Designing a minibinder against an archaeal PIN domain

A tyrosine on one of the target's helices sat in the middle of this binding site, with a hydrophobic stretch on one side and an exposed strand edge on the other. The target was a PIN domain-containing protein from Archaea, and the binder a 66-residue miniprotein that laid a short strand and two helices against it.

Target sequence: MEKALYDTNVLIDAVKSGKTLNGYTTVLNIVEFPRALELGLTGITPSLEDYLLAIKISQAMVKKGTPVPAVDAIVAAVAMNRELTLITRDKHFEWIKEEFEELNLQSV

Starting binder: MKFENPFTEEEFREVARAAREFLEEGQRDPDLSDEQKERYAREYEAFMRTAEADLRFSQRLERARQ

Backbone model:
Amino acid sequence: MEKALYDTNVLIDAVKSGKTLNGYTTVLNIVEFPRALELGLTGITPSLEDYLLAIKISQAMVKKGTPVPAVDAIVAAVAMNRELTLITRDKHFEWIKEEFEELNLQSV
Amino acid sequence: MKFENPFTEEEFREVARAAREFLEEGQRDPDLSDEQKERYAREYEAFMRTAEADLRFSQRLERARQ
Repeated sequence: MEKALYDTNVLIDAVKSGKTLNGYTTVLNIVEFPRALELGLTGITPSLEDYLLAIKISQAMVKKGTPVPAVDAIVAAVAMNRELTLITRDKHFEWIKEEFEELNLQSV
Repeated sequence: MKFENPFTEEEFREVARAAREFLEEGQRDPDLSDEQKERYAREYEAFMRTAEADLRFSQRLERARQ
């Protein structure tokens, strides 16, 4: 999955199980779990456009009544702006996808 | 590990301006409850902390290159 963006929980599982991953993660996920550096992924630093989209996502989720953490909104924005598939165990992203159908999401 | 597109101080200032504008819009929205307005403020603060951490990390990456 070369167009994959991996969320923190998936990175943790990969390191602990010795699995190999190919693709991307964000600097925000690395800050949460620094051992992700061991995986040899490409780290994305969110762009201005990612942050601007993340603000819109966060505001929409507050209005919906299902607010999500800022990091999740930013990670979703990174995935959407680059047409990456976000690989995650976190239900917050399912809530985001309900409002932003263009988010490509794969639950693991 | 390879890192792409480090976040700049100029970009941080644009994010901060945009985030503040959205916060203020939410505070003025008559359709939002007081509880929702408080959530807007909390998410704004969390968002700004995240963007600041990203800026600091990006500045360290830039110094390491030169």

Every structure here was a model, and every effect on binding was predicted from the modelled interface, not measured. Each round applied two swaps to the parent sequence, meaning the best binder so far. Swaps always refer to the binder, and target residues are identified as such.

Round 1. Leu23Ile and Thr50Val changed a leucine that grazed target Gln59 and a threonine resting on target Leu28 and Ile74. Predicted binding was essentially unchanged, so the parent stayed. Ile23 made no lasting contact, while Val50, similar in shape to threonine, kept the same partners.

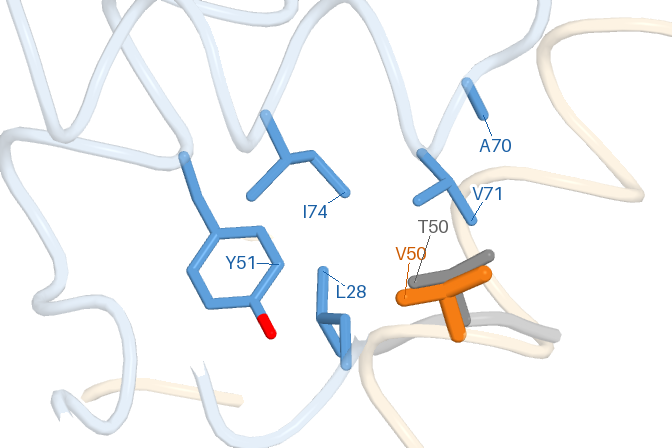
Thr50Val near target Leu28, Tyr51 and Ile74, with the old side chain gray, the new one orange and target residues blue. In every panel, a dashed line is a polar contact in that particular model; the description keeps to bonds found in a majority of the models.

Round 2. Ala18Leu enlarged a residue just within reach of target Leu52 and Ile55, and Phe57Tyr added a hydroxyl to a ring lying on target Val27. The pair scored below the parent. Leu18 settled against target Leu52, but Tyr57 left Val27 and only skimmed target Thr45. Losing that hydrophobic contact may have outweighed the new hydrogen bonds elsewhere.

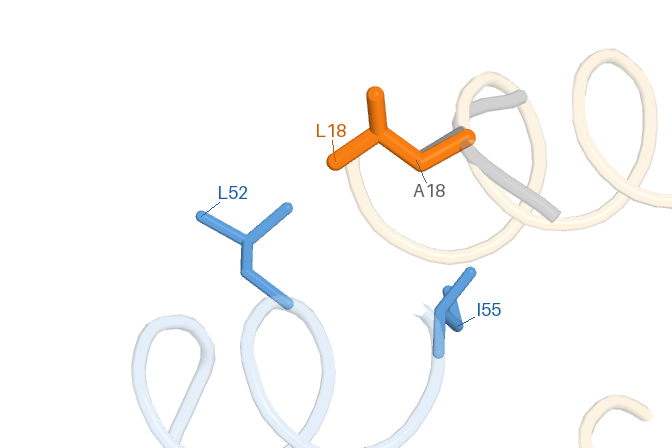
Ala18Leu beside target Leu52 and Ile55.

Round 3. Phe3Lys replaced a ring covering target Ile30 and Gly43, while Glu11Tyr altered a contact with target Leu48. Predicted binding was reduced. Tyr11 still met Leu48, but Lys3 found no stable partner, and binder Met1 lost hold of target Ile30, Leu37 and Leu41. A charge was probably a poor fit for this greasy patch.

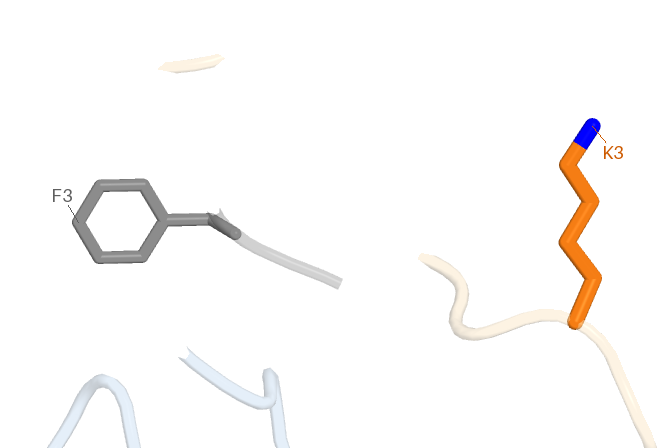
Phe3Lys, with the old binder overlaid on the new pose and no target residue close enough to draw.

Round 4. Glu4Tyr came with Val15Arg. The glutamate had touched target Thr42 and hydrogen-bonded to target Gly43 and Thr45, and the valine had leaned on target Tyr51. The calculation strongly disfavored this variant and could not place it reliably. Forcing a long, charged arginine against the tyrosine is one plausible cause, though Tyr4 may have contributed.

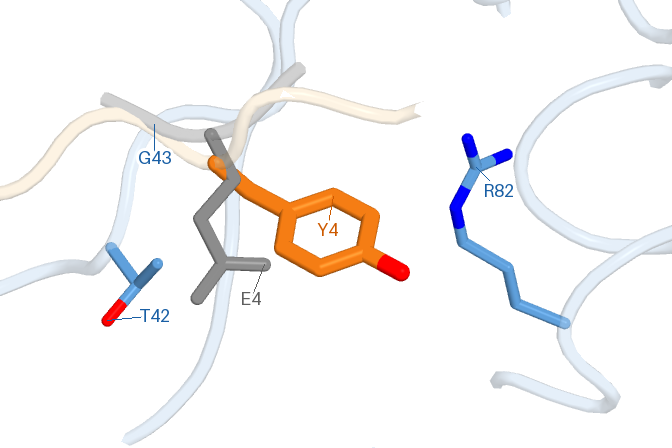
Glu4Tyr with target Thr42, Gly43 and Arg82.

Round 5. Phe7Glu removed a ring from target Tyr51, and Glu43Thr shortened a side chain loosely bordering target Ser58, Val62 and Val68 through Ala70. The result was a far poorer predicted binder with no trustworthy pose. The tyrosine may have needed nonpolar cover from position 7, but the two swaps could not be separated.

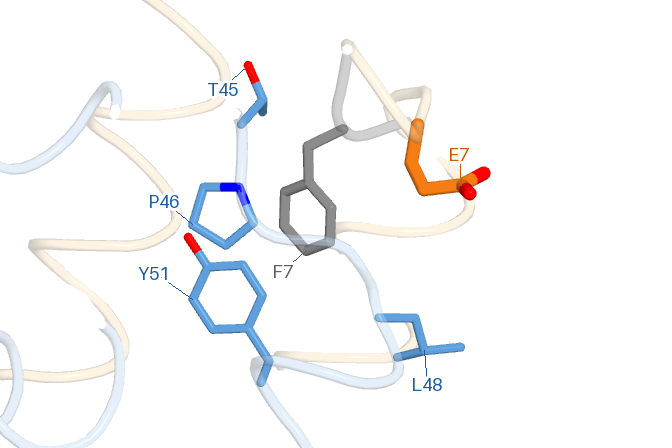
Phe7Glu among target Thr45, Pro46, Leu48 and Tyr51.

Round 6. Phe47Trp enlarged the ring nestled among target Tyr51, Ala54, Ile55, Ala70 and Ile74, and Asp54Tyr replaced a hydrogen-bond partner of target Tyr51. This design scored below the parent. Trp47 added target Ala73 and a hydrogen bond to target Ser58, while Tyr54 lay against target Pro46 and Tyr51. However, binder Glu4 lost its backbone pairing with target Thr45, suggesting that the extra bulk disturbed the strand.

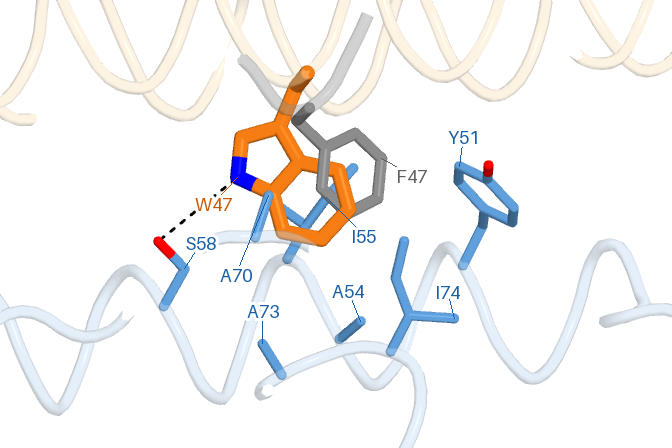
Phe47Trp surrounded by target Tyr51, Ala54, Ile55, Ser58, Ala70, Ala73 and Ile74.

Round 7. Lys2Trp changed a residue paired through its backbone with target Gly43, and Gln36Lys changed one touching target Val62. The calculation disfavored the combination. Trp2 kept the backbone bond and added nothing, while Lys36 drifted off Val62, which may explain the decline.

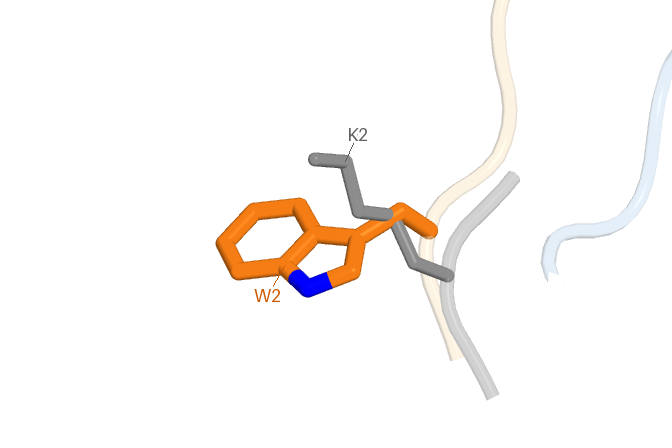
Lys2Trp, with no target residue near enough to be shown.

Round 8. Glu4Val revisited the strand position beside target Thr42, Gly43 and Thr45, and Tyr40Trp enlarged a ring on target Gln59 and Val62. The variant scored about level with the parent and was not kept. Val4, a natural strand former, preserved the backbone pairing and touched target Ile44. Trp40 traded target Val62 for Lys63, apparently an even exchange overall.

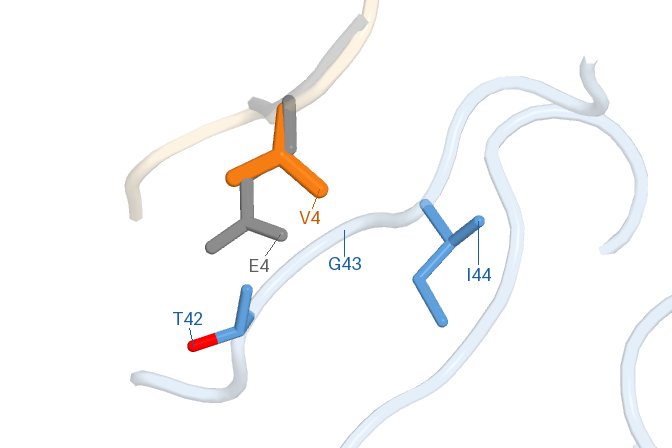
Glu4Val alongside target Thr42, Gly43 and Ile44.

Round 9. Pro6Ala altered a loop residue brushing target Thr45, and Asp54Lys reversed the charge of a residue hydrogen-bonded to target Tyr51. Predicted binding was sharply reduced, and no dependable pose emerged. A long lysine might have crowded the tyrosine, or the loop might have become too flexible; this round alone could not say.

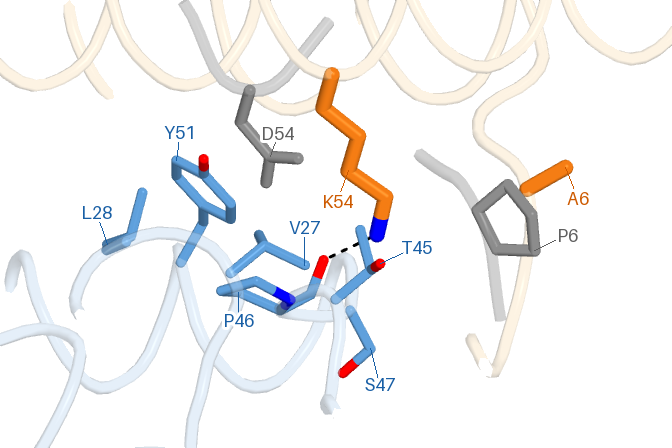
Asp54Lys and Pro6Ala near target Val27, Leu28, Thr45, Pro46 and Tyr51.

Round 10. Glu4Arg and Glu14Arg reversed two charges, one by target Thr42, Gly43 and Thr45, the other against target Leu48. This was a poorer predicted binder. Both arginines kept their packing partners and the strand stayed paired, though position 4 lost an additional hydrogen bond to Thr45. That bond had also vanished harmlessly in round 1, so the added positive charge seems a likelier cause.

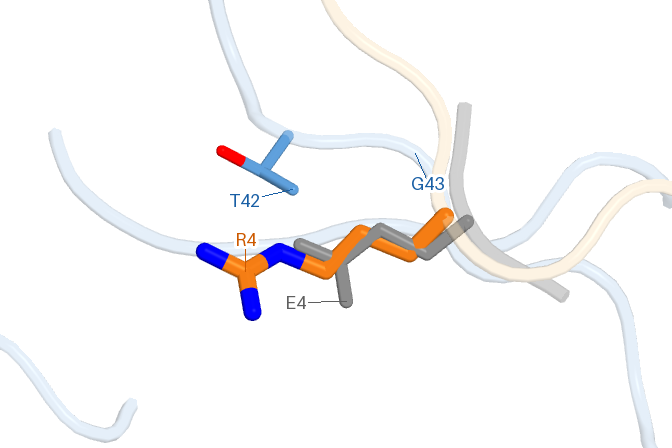
Glu4Arg next to target Thr42 and Gly43.

Round 11. Glu11Gln neutralized a residue on target Leu48, and Phe22Pro removed a ring spanning target Ile55, Lys56 and Gln59. The calculation showed no real preference, leaving the parent in place. Gln11 only grazed Leu48, and Pro22 retained just Gln59. Binder Phe3 picked up target Val27, but the contacts hardly explain why a helix-breaking proline was tolerated.

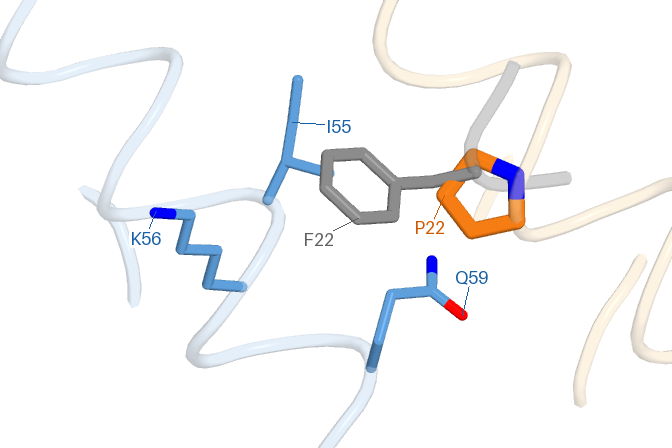
Phe22Pro facing target Ile55, Lys56 and Gln59.

Round 12. Glu11Val and Leu23Ser changed the contact with target Leu48 and the glancing one with target Gln59. Predicted binding held about steady, and neither swap was retained. Both new residues met the same partners as before, suggesting that these positions were undemanding.

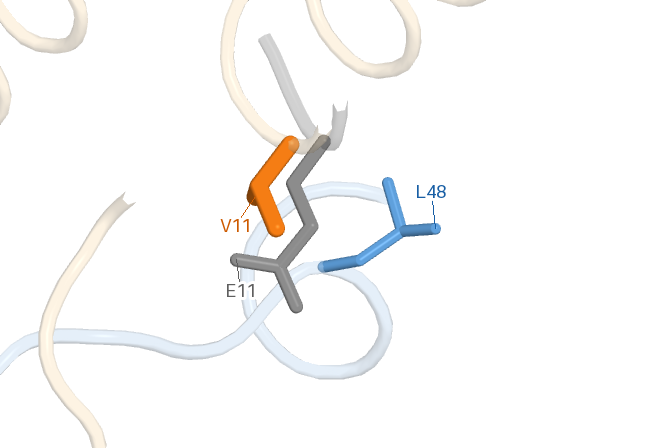
Glu11Val beside target Leu48.

Round 13. Leu23Val trimmed the residue at the edge of target Gln59, while Arg39Leu replaced an arginine lying across target Val62 and Pro67. The design scored roughly as the parent did and was set aside. Val23 had no consistent partner, and Leu39 covered the same pair as arginine, so this contact probably relied on carbon more than charge.

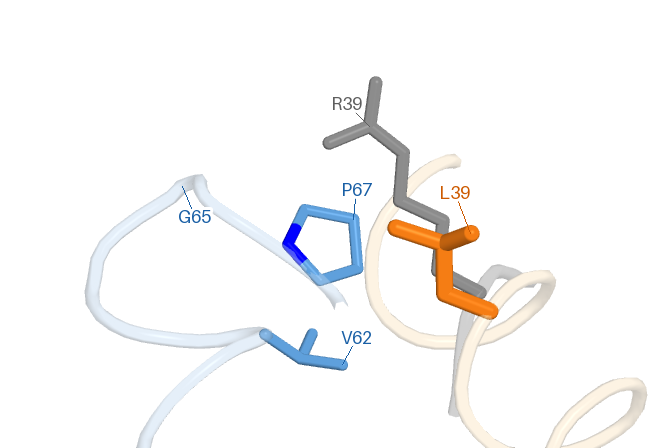
Arg39Leu with target Val62, Gly65 and Pro67.

Round 14. Pro6Ala, at the fringe of target Thr45, was now combined with Leu61Glu, at a position with no regular target contact. Predicted binding was greatly improved, and this became the parent sequence. Neither new residue engaged the target steadily, but binder Asn5 now lay on target Thr45 and hydrogen-bonded to the backbone of target Pro46. Removing proline may have let the loop settle, or Glu61 may have helped indirectly. In hindsight, Asp54Lys looked the likelier problem in round 9.

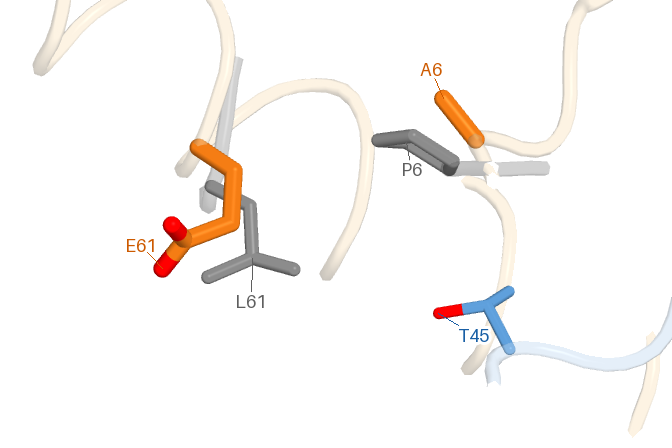
Pro6Ala and Leu61Glu, shown with target Thr45.

Round 15. Phe7Met changed the cover on target Tyr51, and Glu43Asn shortened a residue that, in the new parent, hydrogen-bonded to the backbone of target Ala70. The variant scored above its parent, and both swaps were carried forward. Met7 stayed on the tyrosine, while Asn43 hydrogen-bonded to target Ser58. A flexible hydrophobe and a compact neutral amide may each have fitted better.

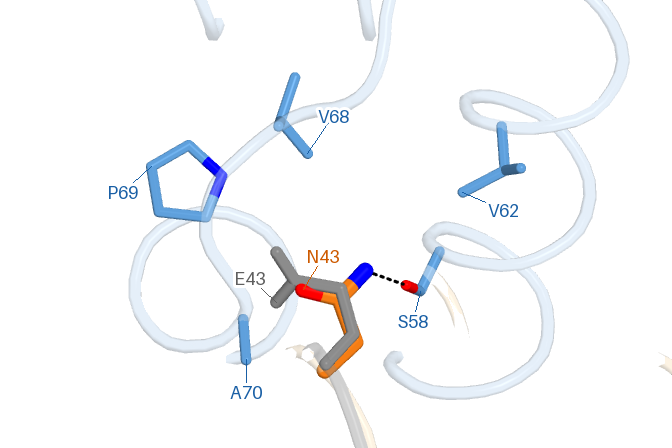
Glu43Asn among target Ser58, Val62, Val68, Pro69 and Ala70.

Round 16. Met7Ser shrank the side chain on target Tyr51, and Ala18Thr enlarged the one just short of target Leu52 and Ile55. The calculation heavily disfavored them. Thr18 reached Leu52, but Ser7 left the tyrosine and merely brushed target Thr45, and binder Glu11 came off target Leu48. Together with round 5, this suggested that position 7 needed a sizable hydrophobe.

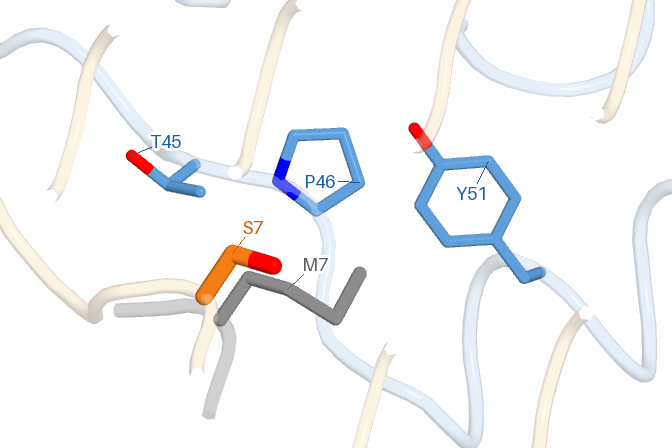
Met7Ser near target Thr45, Pro46 and Tyr51.

Round 17. Lys2Ser shortened the residue backbone-paired with target Gly43, and Asp54Ala removed a carboxylate that touched target Thr45 and hydrogen-bonded to target Tyr51. This was a better predicted binder and became the parent. Ser2 kept the pairing and added a hydrogen bond to target Thr42, while Ala54 only skimmed Thr45. The aspartate's bond was evidently dispensable; given the tyrosine and lysine results, small size may have mattered more there.

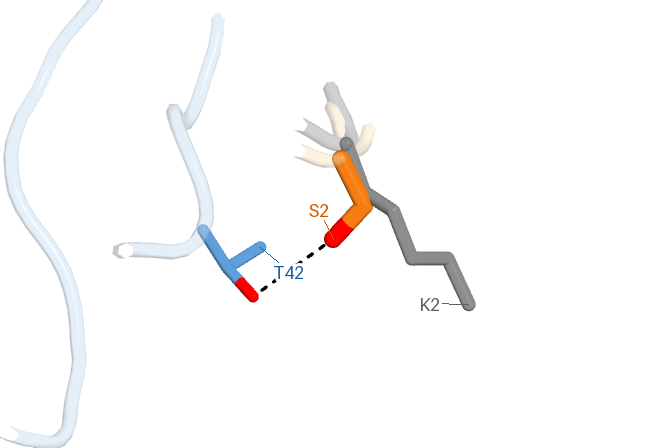
Lys2Ser beside target Thr42.

The round 17 design was the best overall, carrying Lys2Ser, Pro6Ala, Phe7Met, Glu43Asn, Asp54Ala and Leu61Glu. It was a far better predicted binder than the starting design, with a confidently modelled interface.

Final binder: MSFENAMTEEEFREVARAAREFLEEGQRDPDLSDEQKERYARNYEAFMRTAEAALRFSQREERARQ

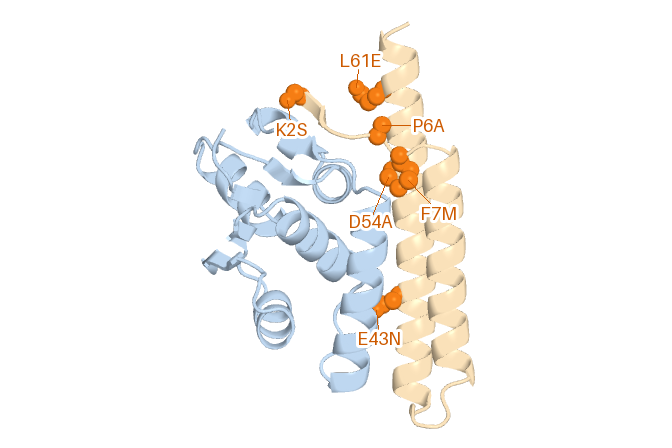
The final complex, with the target pale blue, the binder pale orange and side chains that differ from the start as orange spheres.

What did this target want? Since swaps came in pairs, individual preferences remain inferences. The predictions favored nonpolar cover around target Tyr51 from binder Met7, Val15, Phe47 and Ala51, with Phe47 also filling the patch by target Ile55, Ala70 and Ile74. They favored a strand paired with target Gly43 and Thr45, with hydrophobic Met1 and Phe3, a small hydroxyl at position 2 and alanine in the loop at 6. The favored helices held an asparagine at 43 to bond with target Ser58, Gln36 on target Val62, an alanine at 54, Phe57 on target Val27 and a glutamate at 61, away from the interface.

Binder positions 11, 23 and 39 appeared tolerant. The predictions argued against charged or small polar residues at 7, positive charge at 3, 4, 14, 15 or 36, and extra bulk at 2, 18, 47 or 54, even where a larger side chain gained contacts.